# Designing a nanobody against an AMP-dependent synthetase/ligase domain-containing protein

Target, from Pentapetalae: MNHLTPNPANSTPLTPLTFLERAAVVYGNSNSILYDTVSFAWSQTHQRCLQLASSLSVLGLGRGHVISVLSPNTPPMYELHFAVPMCGAILNNLNLRLDHHTLSVLLRHSESKLVFVHSSSLTLILRALATFPKTIPRPSLVLITDDDISCFT

Starting nanobody, numbered sequentially: QVQLQESGGGLVQAGGSLRLSCAASGSTDNILTMGWYRQAPGKEREFVAGINVLGYTNYADSVKGRFTISRDNAKNTVYLQMNSLKPEDTAVYYCAVSNALLRGNLARLAILYDYWGQGTQVTVSS

Backbone model:
Amino acid sequence: MNHLTPNPANSTPLTPLTFLERAAVVYGNSNSILYDTVSFAWSQTHQRCLQLASSLSVLGLGRGHVISVLSPNTPPMYELHFAVPMCGAILNNLNLRLDHHTLSVLLRHSESKLVFVHSSSLTLILRALATFPKTIPRPSLVLITDDDISCFT
Amino acid sequence: QVQLQESGGGLVQAGGSLRLSCAASGSTDNILTMGWYRQAPGKEREFVAGINVLGYTNYADSVKGRFTISRDNAKNTVYLQMNSLKPEDTAVYYCAVSNALLRGNLARLAILYDYWGQGTQVTVSS
């Protein structure tokens, strides 16, 4: 009856984070991301996510914090789906088609501490932040550019 | 609200050195980038140097190799060590801070800096 004991592979739910760890071990040299002329192996993606999560922690982000993303589907945007949970925070994806009033409401409602924003949406985010009441803390920003696809550092 | 107070300006002979300081006070928890701008009489304000909380620095070409920016995160203070000063460095130097994490060419965009100091005069005599 009790000869069936869980082993680590069977007893641990497959989460995005455990998937990334397994992919890095099993498929380390295989492509995980192809974007324009840039490709990353799974081992590279794992290391980039670890570095990104470490940087978020240095910024003081973790449990109880919301990190929003306003970006097209670029390598940094993809990697944030792993790195934000790695640091203990919650990722909030924002629609690029929002007007600045709606974006302001969503940022205030989510209590976002940090917004990753692609340079193509710089005017939009600045207009949204300009509408924040003076009594409401504004999120900090991290700008994503296409020139930064290969490394956040 | 963030208040910025620059100090360390003054008169110095060409070839000399000065160290500027800028202390931030108030709601400083979200300051991720600090920088220095300068404005000479009759000229537009120009970027000098910037540093973010992760340690990335950027310098204007005209000061690279002569100026060094640093910060003390515990004191919310940024410093500008200015060596080998030239008469062309004569200007009012302004501290600026941003809630954005800036590096590279983005650190040079003044519109991304949310708070500015009143400035400190640096005069380099020949």

All structures and binding changes here are computed predictions, not measurements.

## Step 1: L101R/Y115H

Problem: Suppose L101R/Y115H is introduced into the starting nanobody, our template. What happens to binding?

Solution: It likely weakens greatly. In CDR3, binder Leu101 pairs backbones with target Leu141 and rests against Val142 and Phe152, while binder Tyr115 has no steady contact. The variant cannot be placed reliably, perhaps because a charge suits that hydrophobic patch poorly.

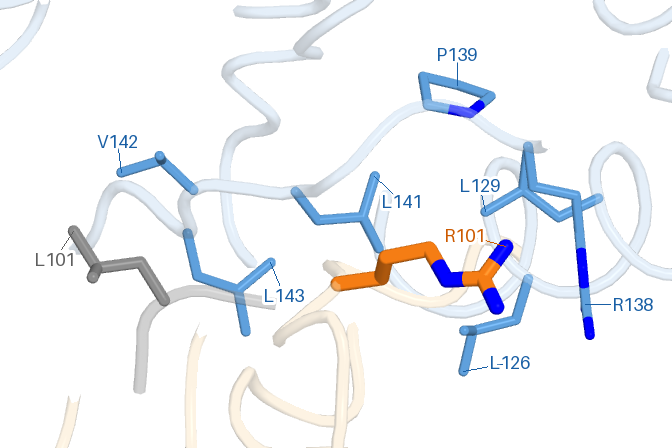
L101R overlaid on the template's pose near target Leu141, Val142 and Leu143, with the old side chain gray, the new orange and the target blue. Dashes in these pictures mark polar contacts in a single prediction; the text counts only contacts that most of the models share.

## Step 2: L101F/L106P

Problem: What happens to binding when the binder carries L101F/L106P?

Solution: It probably deteriorates, and the pose is uncertain. Phenylalanine may crowd Leu101's niche, while proline may bend CDR3 or sacrifice Leu106's packing against target Leu143.

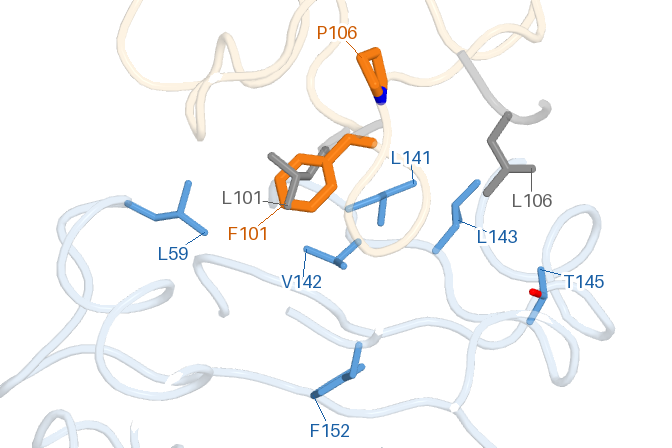
L101F/L106P near target Val142, Leu143 and Phe152.

## Step 3: N30G/L112I

Problem: Does the N30G/L112I variant bind more tightly than the template?

Solution: No, it is predicted to bind far less tightly, with no dependable pose. In the template, Asn30's backbone hydrogen-bonds to target Ser140, and Leu112 meets target Leu122 and Leu126. Glycine may loosen CDR1, or isoleucine's branching may fit that helix badly.

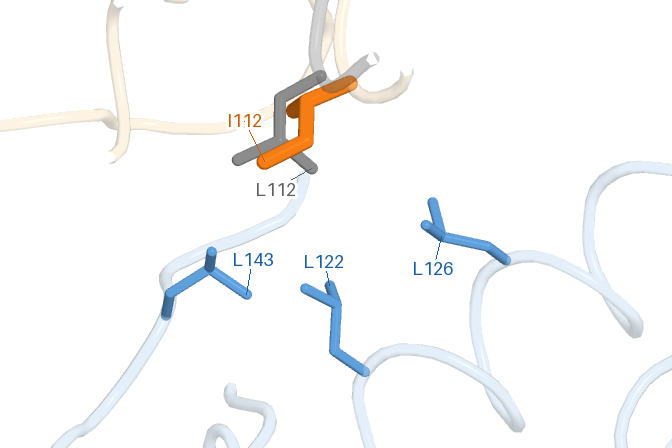
L112I near target Leu122, Leu126 and Leu143.

## Step 4: N30G/R103N

Problem: Suppose the binder receives N30G/R103N. How does binding respond?

Solution: It likely drops sharply, and no clear pose emerges. Binder Arg103 forms a salt bridge with target Asp148 and hydrogen-bonds to the backbone of Phe152 and Thr153. Asparagine lacks that charge and reach, though the glycine may also contribute.

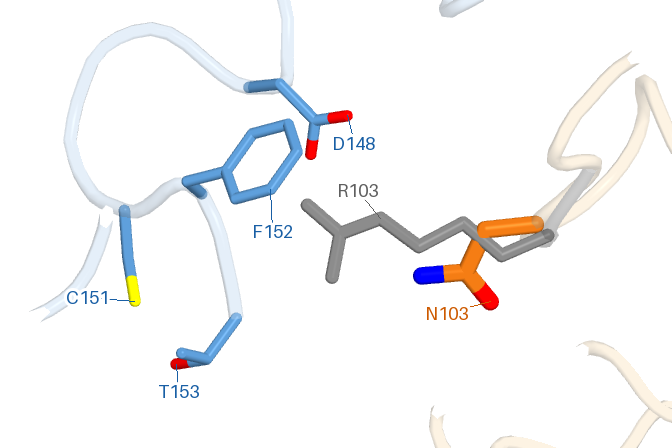
R103N overlaid on the template's pose near target Asp148, Phe152 and Thr153.

## Step 5: V53I/N99F

Problem: What becomes of binding with V53I/N99F?

Solution: It probably deteriorates badly, leaving the pose unresolved. Binder Val53 only grazes target Leu59, whereas binder Asn99 hydrogen-bonds to the target strand at Ser140 and Leu141. A bulky ring could obstruct that close approach.

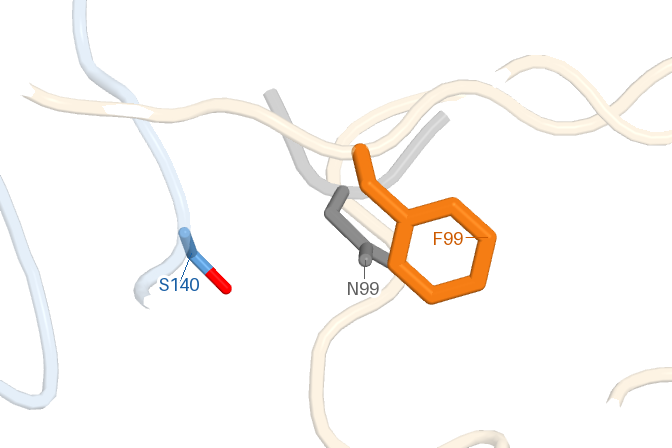
N99F overlaid on the template's pose near target Ser140.

## Step 6: V53M/L106F

Problem: Does V53M/L106F bind more tightly than the template?

Solution: Yes, far more tightly in the prediction. In CDR2, Met53 settles against target Leu59, which valine hardly reaches. Binder Phe106 keeps target Leu143 and adds Ser119 and Thr145. Both larger side chains plausibly fill spare room, though their contributions cannot be separated.

Elsewhere, binder Leu54 gains target Ser55, binder Leu101 gains target Leu59, and binder Arg103 bonds to the backbone of target Leu143. Binder Asn30 loses its hydrogen bond. This variant becomes the template.

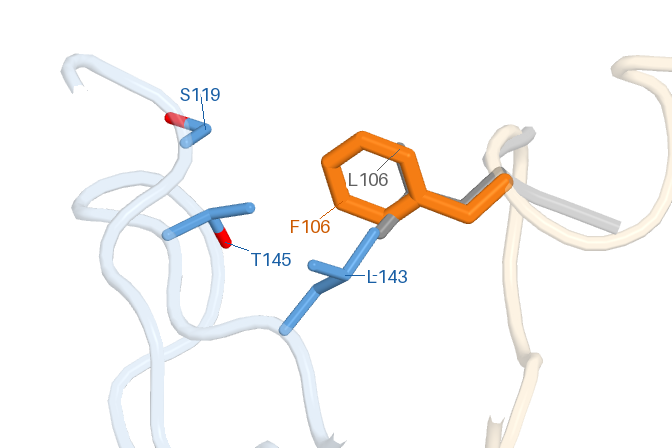
L106F near target Ser119, Leu143 and Thr145.

## Step 7: Y56P/L112I

Problem: Suppose Y56P/L112I is introduced. What happens to binding?

Solution: It likely weakens greatly, with no trustworthy pose. The template's Tyr56 leans on target Thr153, and its Leu112 on target Leu126. Proline may distort CDR2, and isoleucine may again disturb packing against the helix.

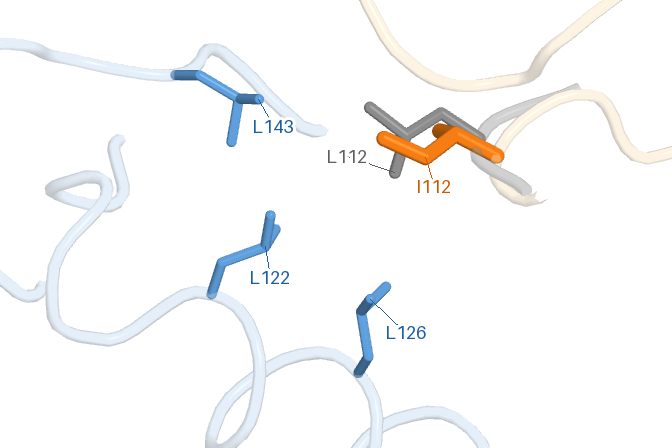
L112I overlaid on the template's pose near target Leu122 and Leu126.

## Step 8: L32D/F106L

Problem: How does binding fare when the binder carries L32D/F106L?

Solution: It probably falls steeply, and placement is uncertain. Aspartate puts a charge where binder Leu32 lies against target Ser140, a potentially costly burial. Returning to Leu106 presumably also surrenders the ring's broader coverage.

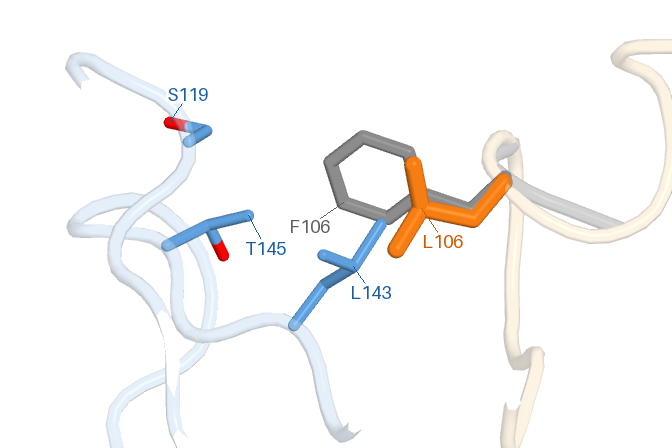
F106L overlaid on the template's pose near target Ser119, Leu143 and Thr145.

## Step 9: Y56V/I111F

Problem: Does Y56V/I111F bind more tightly than the template?

Solution: Yes, tighter binding is predicted. Binder Phe111 reaches target Leu122, whereas isoleucine has no steady contact. Binder Val56 gives up tyrosine's hold on target Thr153 and just brushes Phe152. The binder's Asn30 regains its bond to target Ser140, while its Leu112 leaves target Leu126. The new aromatic packing may outweigh the losses. Both swaps enter the template.

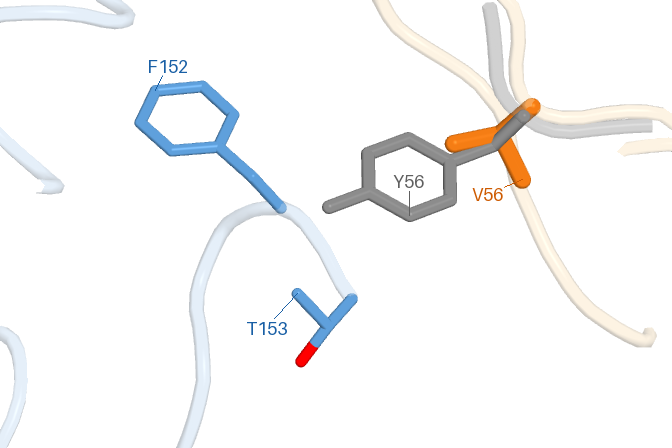
Y56V near target Phe152 and Thr153.

## Step 10: L54M/Y113W

Problem: Suppose the binder receives L54M/Y113W. How does binding respond?

Solution: It likely improves. Binder Met54 keeps leucine's contacts with target Val58, Leu59 and Phe152 and also meets Ser55, perhaps through greater flexibility. Neither residue at binder position 113 touches the target steadily. Binder Asn99 loses a hydrogen bond to target Ser140, and binder Ala100 and Leu101 lose some packing, so contacts explain the gain only partly. Both swaps are carried forward.

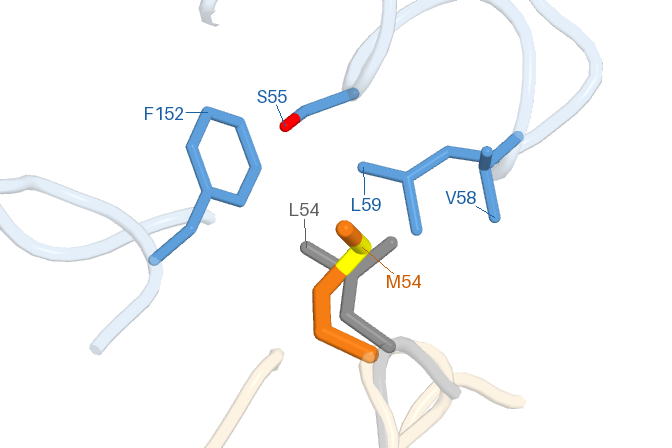
L54M near target Ser55, Val58, Leu59 and Phe152.

## Step 11: M53W/R103F

Problem: What happens to binding with M53W/R103F?

Solution: It probably deteriorates severely, without a convincing pose. Binder Arg103 now bonds to the target backbone at Leu143, Ser150 and Cys151, besides pairing with Asp148. Phenylalanine's side chain can do neither, and tryptophan may be too bulky beside target Leu59.

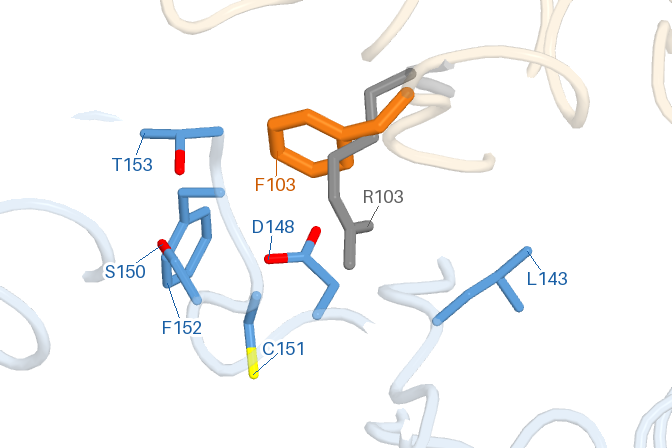
R103F overlaid on the template's pose near target Leu143, Asp148, Ser150 and Cys151.

## Step 12: L32E/A100Y

Problem: Does L32E/A100Y bind more tightly than the template?

Solution: No, much weaker binding is expected, and the pose is doubtful. Glutamate, like aspartate earlier, brings charge to a position that packs against target Ser140. Binder Ala100 only skims target Leu141, but that need not mean there is room for tyrosine.

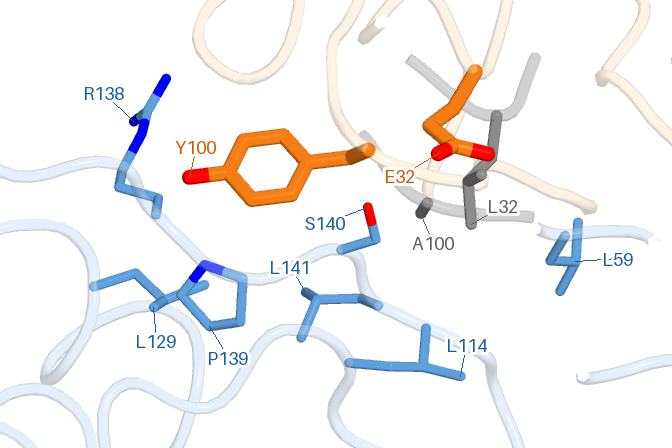
L32E/A100Y near target Pro139, Ser140 and Leu141.

## Step 13: N30Y/R103Y

Problem: Suppose N30Y/R103Y is introduced. What happens to binding?

Solution: It likely weakens greatly, with no reliable placement. In this template, Asn30 hydrogen-bonds to target Lys113, Ser140 and the backbone of Arg138. Tyrosines probably reproduce neither that compact geometry nor binder Arg103's charged network.

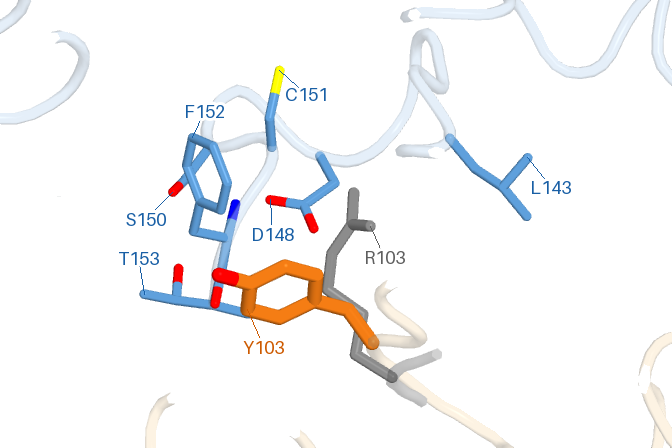
R103Y overlaid on the template's pose near target Asp148, Ser150 and Cys151.

## Step 14: R103A/F106L

Problem: What becomes of binding when the binder carries R103A/F106L?

Solution: It probably drops sharply, and the pose is unsettled. Alanine cannot form the salt bridge to target Asp148, and leucine offers less surface to target Leu143 and Thr145. Either loss could matter.

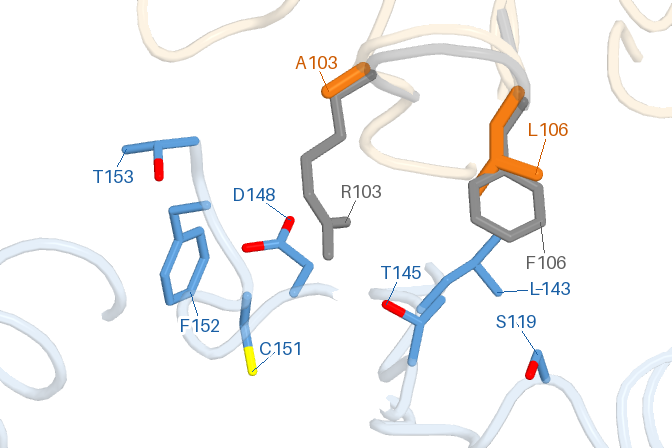
R103A/F106L overlaid on the template's pose near target Leu143, Thr145 and Asp148.

## Step 15: M53L/L101N

Problem: Does M53L/L101N bind more tightly than the template?

Solution: No, it is predicted to bind far less tightly, with no clear pose. Asparagine resembles binder Leu101 in size but is polar, probably a poor match for target Val142 and Phe152. Binder Leu53 may also lack methionine's reach toward target Leu59.

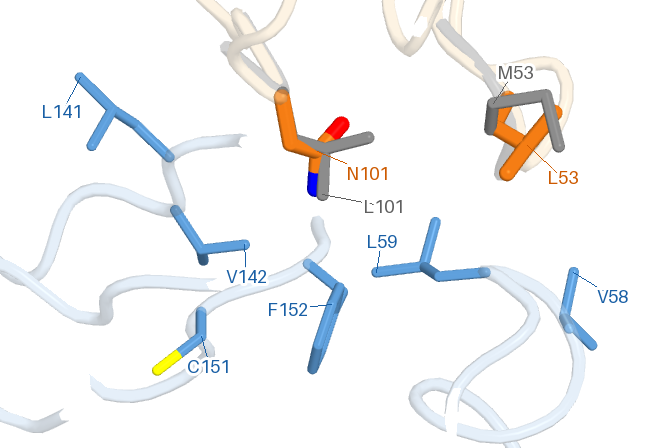
M53L/L101N near target Leu59, Val142 and Phe152.

## Step 16: N30L/L101W

Problem: Suppose the binder receives N30L/L101W. How does binding respond?

Solution: It likely falls steeply. Binder Leu30 retains the backbone bond to target Ser140 but loses those to Lys113 and Arg138. Binder Trp101 preserves leucine's contacts, yet may displace its neighbours: binder Met54 leaves target Phe152, and binder Arg103 loses its bond to target Leu143 and its packing against Cys151, while leaning more on Asp148.

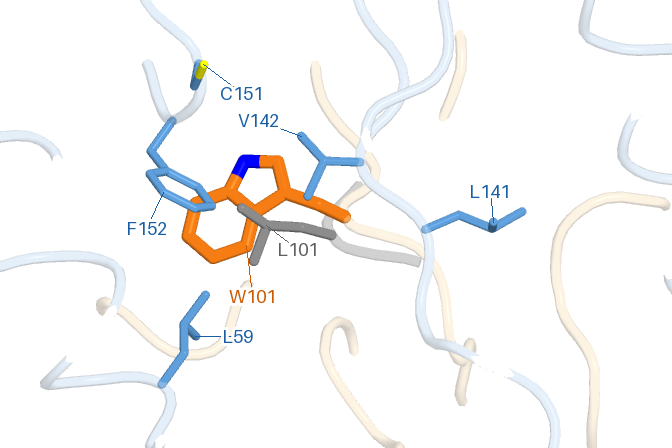
L101W near target Leu141, Val142 and Phe152.

## Step 17: N99Y/L101M

Problem: What happens to binding with N99Y/L101M?

Solution: It probably deteriorates badly, and the nanobody sits differently. Both positions lose their backbone bonds to target Leu141. Binder Tyr99 has no steady contact, and Met101 merely grazes target Val142, Leu143 and Thr145, suggesting that the strand pairing helps set the pose.

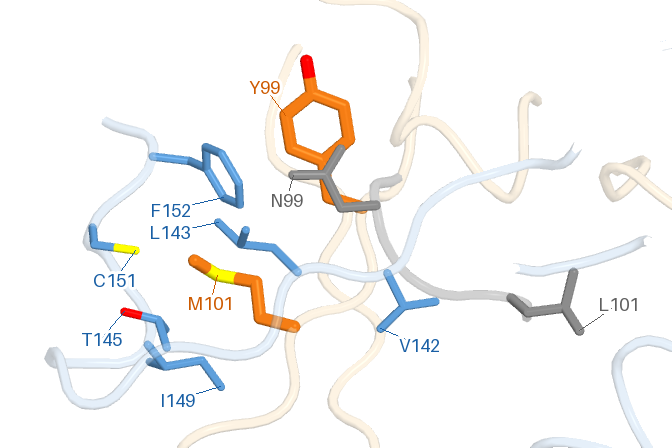
N99Y/L101M near target Val142, Leu143 and Thr145, with the template overlaid on the new pose.

## What this target wants

The best design carries V53M/L54M/Y56V/L106F/I111F/Y113W and is predicted to bind far better than the start: QVQLQESGGGLVQAGGSLRLSCAASGSTDNILTMGWYRQAPGKEREFVAGINMMGVTNYADSVKGRFTISRDNAKNTVYLQMNSLKPEDTAVYYCAVSNALLRGNFARLAFLWDYWGQGTQVTVSS

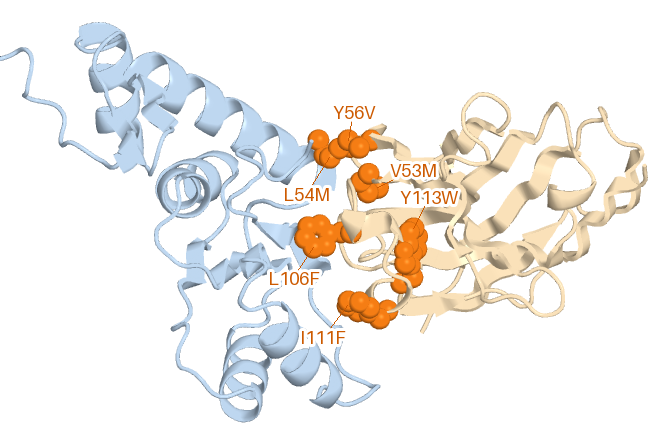
The final complex, with the target pale blue, the binder pale orange and changed side chains as orange spheres.

The predictions favor a CDR3 that pairs backbones with target Leu141 through a compact Asn99 and a medium-sized, hydrophobic Leu101. They also favor keeping binder Arg103 for target Asp148 and the nearby backbone, and binder Asn30 for its hydrogen bonds.

Around that core, they favor fuller hydrophobic packing: binder Met53 and Met54 against the target helix bearing Leu59, binder Phe106 over target Leu143 and Thr145, and binder Phe111 and Leu112, which end up against target Leu126 and Leu122, respectively.

They disfavor acids at binder position 32, rings at 99, prolines at 56 or 106, isoleucine at 112, and every tested replacement of Asn30, Leu101 or Arg103. Because all swaps come in pairs, each single-position preference remains an inference.